The target is a KTSC domain-containing protein from Morganellaceae.

Target sequence: MFKHHVNSPNIYTIGYDNETKVLEINFISNRTIKYINVPLINYQRLTVAKDKEHYIEKYINNKYLKIKDC

Starting minibinder sequence: SLFSKKSLKMIKQMIKEMEEFVDEMDGKDEAKATLEAFAKNSIENGMISKEDAKIFLNMLDAAFKAGKDQKEFVKELKKLFDEAENA

Here is the predicted structure of the unmutated complex.
């Protein structure tokens, strides 16, 4: 499983499980959002994006189903 | 093959996904940076060896010089990878 601490106003870590294709966003607020069926390439592009919150909004949030954080 | 079996699977997956994703990239610089991040993250997480990552990074450099845009870059990368797979 890949994990990165990020320099972002609201995001603490971004994780990715290549076997399940689940992208996990851990917010500083202690909230977690999971996206399913995210291709590895989209995760890798996210890791190099300068504005990761903008990237997620533009390329992730509209393409992939969220898993409800219960 | 120049790569271990595990590295081959990971790199093959990444190149296939990049071929499908290339039209969304903002030029070959972003495409190369994304693939370099793949190599770095894969080393850190034990998914590919440092030795195999070095071979892959050399392929990126060669394909980057040969391709005029991100589509040609990825096409050249795929060509080099196929040659390495069958070596």
């Amino acid at each position: 499983m890949f994990k990165h601490h990020v320099n972002s106003p609201n995001i603490y870590t971004i994780g990715y499980d290549n076997e399940t294709k689940v992208l996990e966003i851990n917010f500083i607020s202690n909230r977690t959002i999971k996206y399913i069926n995210v291709p590895l390439i989209n995760y890798q592009r996210l890791t190099v994006a300068k504005d990761k919150e903008h990237y997620i909004e533009k390329y992730i949030n509209n393409k992939y189903l969220k898993i409800k954080d219960c | 093959s120049l790569f271990s079996k595990k590295s081959l699977k990971m790199i093959k997956q990444m190149i296939k996904e990049m071929e499908e994703f290339v039209d969304e990239m903002d030029g070959k610089d972003e495409a190369k940076a994304t693939l370099e991040a793949f190599a770095k993250n894969s080393i850190e997480n034990g998914m590919i060896s440092k030795e195999d990552a070095k071979i892959f990074l050399n392929m990126l450099d060669a394909a980057f010089k040969a391709g005029k845009d991100q589509k040609e870059f990825v096409k050249e990368l795929k060509k080099l990878f196929d040659e390495a797979e069958n070596a």

The structures and effects described here come from a computational model and have not been verified by measurement.

The edit L35G, when placed in the starting design, favorably shifts predicted binding to the target. Binder Leu35 sits in helix 2, and neither it nor the glycine that replaces it keeps a contact with the target. The differences appear elsewhere: binder Glu24 gains a salt bridge to target Arg45 and rests against target Tyr59, while binder Met25 and Glu30 stop packing against that arginine. Removing a bulky side chain may let the helices settle differently on the target. This candidate becomes the current lead.

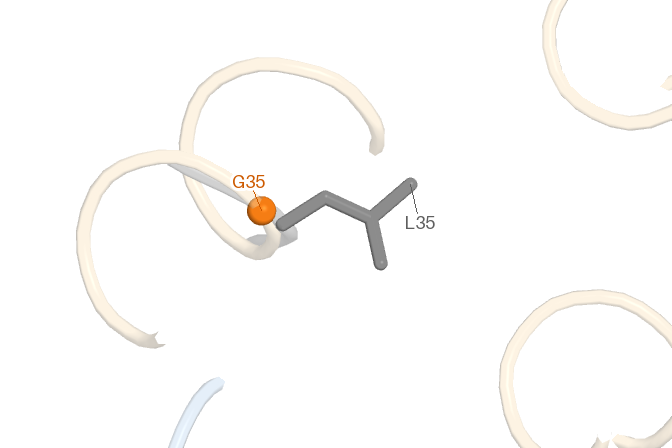
The L35G site, with the old side chain in gray and the new residue in orange; target residues, blue in these close-ups, are too distant to appear here. Each close-up shows one of several predicted models, with close polar atoms joined by dashes; only those that persist from model to model count as bonds in the text.

Following S42D, the binder is expected to hold the target far less tightly than the current lead. Binder Ser42, in helix 2, has no lasting contact with the target, yet with aspartate there the model cannot place the binder reliably. The contacts do not explain this, although a charge may be costly where a small neutral side chain fits. Serine stays.

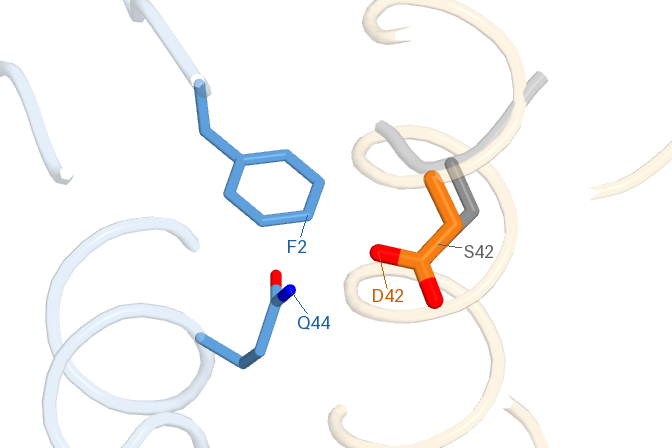
S42D laid onto the pose of the current lead, with target Phe2 and Gln44.

Predicted affinity following M14R, with the current lead as reference, decreases sharply. Binder Met14, in helix 1, lies against target Ile41 and Gln44, and the arginine candidate has no dependable bound arrangement. A likely reason is that a charged group must give up water to sit beside the hydrophobic isoleucine, with little in return. The edit is dropped.

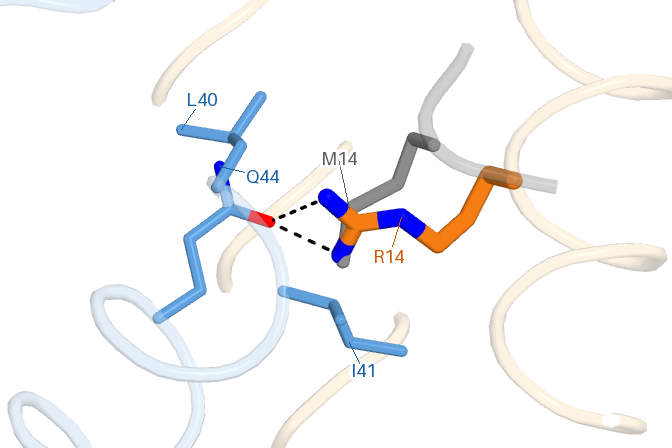
M14R with target Leu40, Ile41 and Gln44.

Taken alone, the D82E candidate may well bind as tightly as the current lead, according to the model. The edit lengthens an acidic side chain in binder helix 4 by one methylene, and neither form engages the target. Binder Met25 regains its contact with target Arg45 to no evident benefit, and the current lead keeps Asp82.

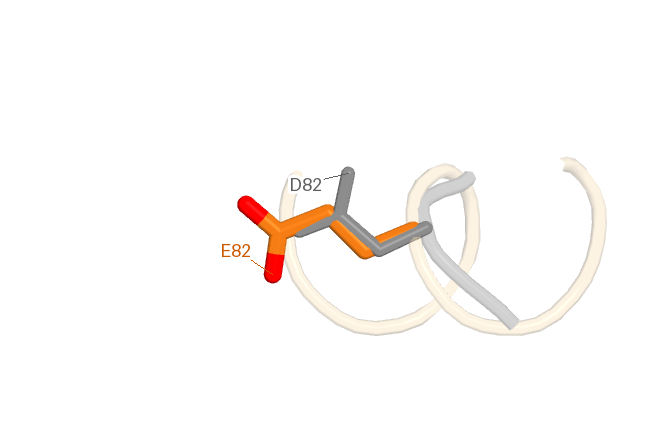
The D82E site, with no target residue near enough to draw.

Under E17I, computed binding is much worse. Binder Glu17, in helix 1, fits against target Pro39, Leu40 and Ile41 and hydrogen bonds to the backbone of the latter two. These residues begin a target helix, where exposed backbone amides typically welcome a carboxylate. Isoleucine cannot accept hydrogen bonds, which probably explains why no convincing complex emerges. Glutamate is retained.

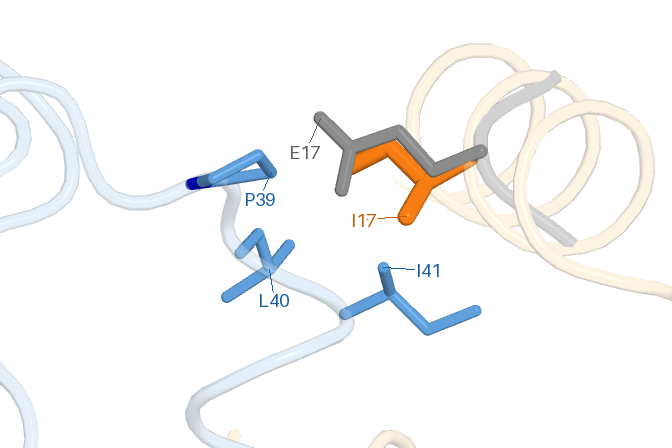
E17I superimposed on the current lead's pose, beside target Pro39, Leu40 and Ile41.

Q13P, when placed in the current lead, shifts modelled binding favorably. Binder Gln13, in helix 1, hydrogen bonds to Asn18 in a target loop, whereas proline makes no persistent contact. Binder Phe38 gains a backbone hydrogen bond to target Gln44, while packing is lost between binder Met14 and target Gln44 and between binder Glu17 and target Leu40. Proline often bends a helix and may adjust the fit in that way. The bond to target Asn18 appears dispensable, and the current lead now carries L35G/Q13P.

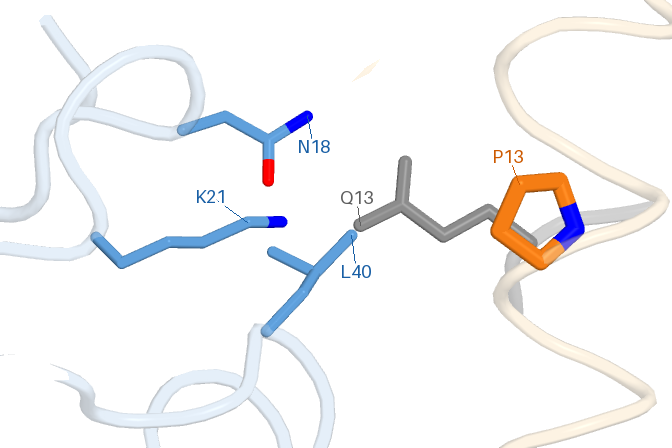
Q13P with target Asn18, Lys21 and Leu40.

Following F21M, the binder is predicted to bind far less tightly. Binder Phe21, in helix 1, covers target Pro39 and Ile41, while methionine touches target Ile41 and Asn42. Binder Met14 also shifts from target Leu40 to Gln44. Methionine is still hydrophobic, so the loss suggests that a flexible chain is a poor substitute for a flat, rigid ring here. The edit is not kept.

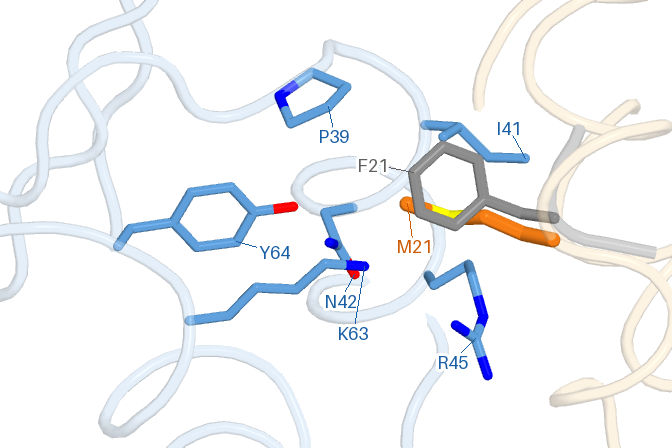
F21M among target Pro39, Ile41, Asn42, Arg45, Lys63 and Tyr64.

Computed affinity following F21H, relative to the current lead, is roughly maintained. Histidine preserves the contact with target Ile41 but gives up the one with Pro39. Methionine loses that proline contact too, so its absence alone is unlikely to account for the methionine result. What histidine shares with phenylalanine is a planar aromatic ring. With no clear gain, binder Phe21 stays.

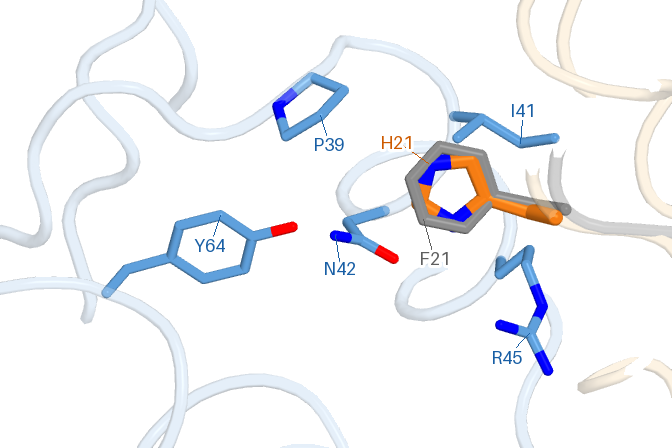
F21H among target Pro39, Ile41, Asn42, Arg45 and Tyr64.

Taken alone, the E30D candidate is expected to bind much less tightly than the current lead. Binder Glu30, in helix 2, forms a salt bridge with target Arg45, and so does aspartate. However, binder Met25 loses target Ile41, binder Ala33 loses target Val48, and binder Thr34 trades target Gln44 for Ile41, while binder Met14 picks up target Gln44. The shorter side chain may keep its bridge only by pulling the surrounding surfaces out of register. The edit is set aside.

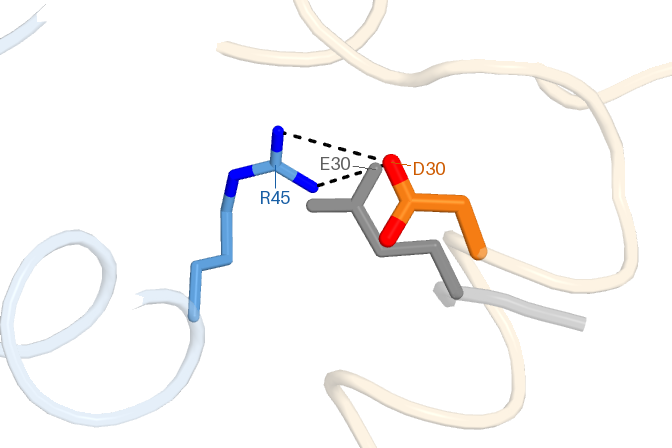
E30D beside target Arg45.

Under E30Q, predicted binding is worse. Glutamine has the length of glutamate without its charge, and the salt bridge to target Arg45 disappears with no stable contact in its place. The penalty is smaller than for aspartate, suggesting that both charge and reach matter, and that a bridge made with too short a side chain can cost more than no bridge. Binder Glu30 remains.

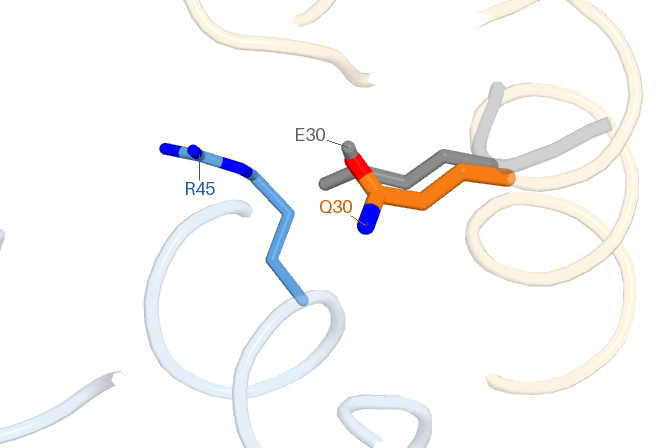
E30Q beside target Arg45.

N45R, when placed in the current lead, leaves modelled binding about where it was. Binder Asn45, in helix 2, leans on Phe2 in a target strand, and arginine does the same. Binder Phe21 adds a contact with target Asn42, and binder Glu24 adds a backbone hydrogen bond to target Tyr59, but these bring no clear advantage. The position seems to tolerate a longer, charged side chain, and the current lead is unchanged.

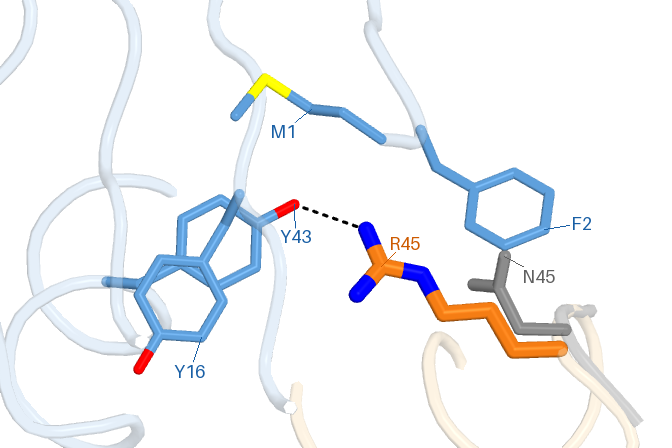
N45R with target Met1, Phe2, Tyr16 and Tyr43.

Following F21Y, the binder is expected to bind about as tightly as the current lead. Tyrosine keeps the contacts of binder Phe21 with target Pro39 and Ile41 and also reaches target Asn42. Phenylalanine, histidine and tyrosine thus perform alike, supporting the inference that the ring matters and that some polarity on it is acceptable. Phenylalanine is carried forward.

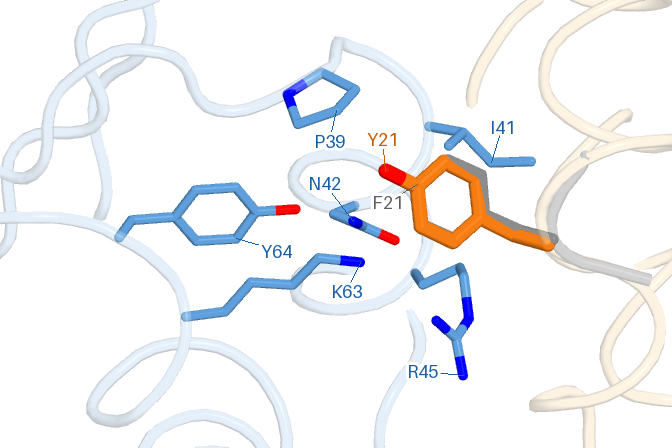
F21Y among target Pro39, Ile41, Asn42, Arg45, Lys63 and Tyr64.

Predicted affinity following E17I, now tried in a lead that contains Pro13, again decreases steeply. Here binder Glu17 packs only against target Ile41 but still hydrogen bonds to the backbone of target Leu40 and Ile41. With isoleucine, the model once more finds no trustworthy placement. The same result in both backgrounds points to those hydrogen bonds as an anchor, and glutamate stays.

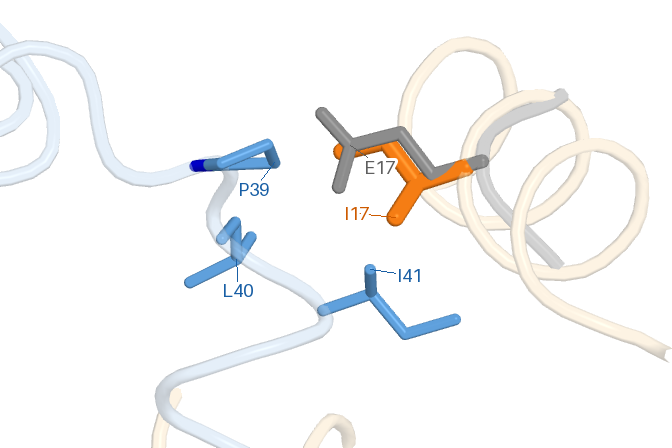
E17I overlaid on the current lead's pose, with target Pro39, Leu40 and Ile41.

Taken alone, the F38L candidate is predicted to bind far more weakly than the current lead. Binder Phe38, in helix 2, lies across target Leu40 and Gln44 and makes a backbone hydrogen bond to the glutamine. With leucine, the binder's position becomes uncertain. The smaller, branched side chain probably cannot cover the face of the target helix as the ring does, and the edit is discarded.

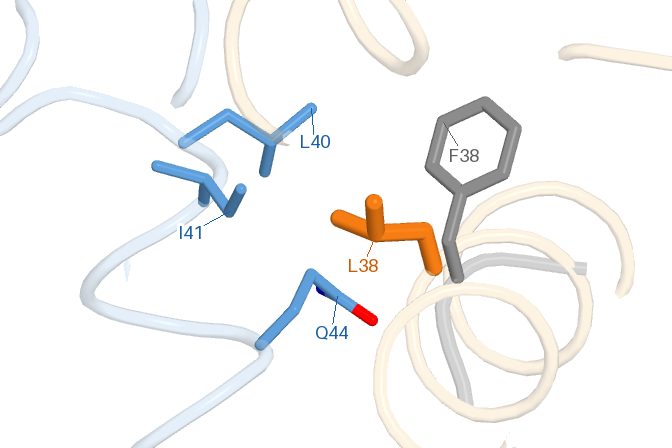
F38L laid onto the current lead's pose, with target Leu40, Ile41 and Gln44.

Under T34E, computed binding is far worse. Binder Thr34, one turn from Phe38 in helix 2, nestles against target Gln44 and Arg45, and the glutamate candidate yields no well-defined complex. Although an acid might seem suited to the nearby arginine, this closely packed site probably lacks room for a long, charged side chain. Threonine is kept.

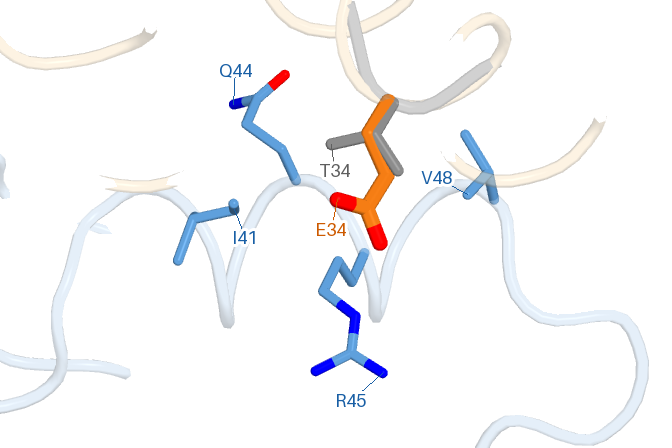
T34E superimposed on the current lead's pose, with target Ile41, Gln44, Arg45 and Val48.

M14F, when placed in the current lead, favorably shifts predicted binding. Binder Met14 touches target Leu40 and Ile41, whereas phenylalanine touches only Ile41, and binder Phe21 gains a contact with target Asn42. Together with the arginine result, this suggests that position 14 needs a nonpolar side chain, and that a rigid ring may fit the target isoleucine better than a flexible chain. The edit is adopted.

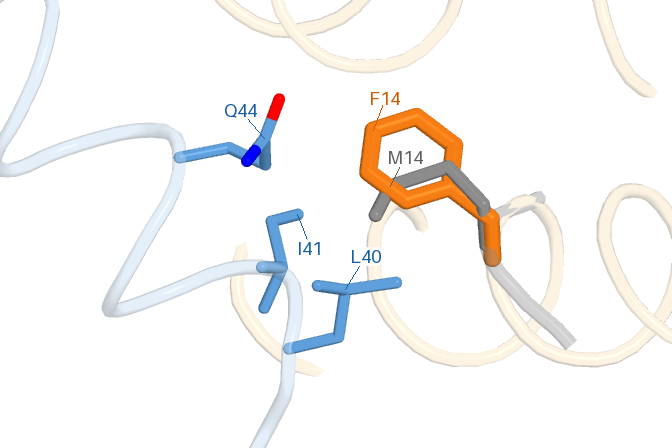
M14F with target Leu40, Ile41 and Gln44.

The best design overall is Q13P/M14F/L35G. It is predicted to bind far better than the starting design, and its interface is modelled with confidence.

Final sequence: SLFSKKSLKMIKPFIKEMEEFVDEMDGKDEAKATGEAFAKNSIENGMISKEDAKIFLNMLDAAFKAGKDQKEFVKELKKLFDEAENA

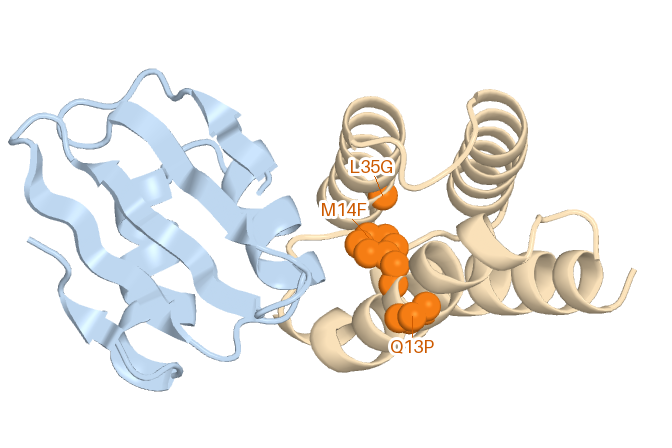
The whole final complex, with the target in pale blue, the binder in pale orange and the side chains that differ from the start as orange spheres.

The predictions favor a binder that lays helices 1 and 2 around the target helix running from Leu40 to Val48. Target Ile41 is the center, surrounded by binder Phe14, Glu17, Met18, Phe21, Met25 and Thr34. Binder position 14 does best with phenylalanine among the residues tried, and position 21 calls for an aromatic ring, whether phenylalanine, tyrosine or histidine. On helix 2, the model prefers a compact threonine at position 34 and phenylalanine at position 38, the latter over target Leu40 and Gln44.

Glutamates supply the main polar contacts. Binder Glu17 meets the backbone at the start of the target helix, and binder Glu30 appears to need both its charge and its length to pair well with target Arg45. Binder Glu24 bridges to target Arg45 and Lys63, although no edit tests it. Binder Asn41 and Asn45 rest on target Phe2, with arginine tolerated in place of Asn45. Proline at binder position 13 and glycine at 35 seem to help indirectly, so their benefit may be particular to this scaffold.

The predictions argue against arginine at binder position 14, acids at 34 and 42, a hydrophobic replacement for Glu17, a shorter or neutral replacement for Glu30, and nonaromatic side chains in place of the rings at 21 and 38.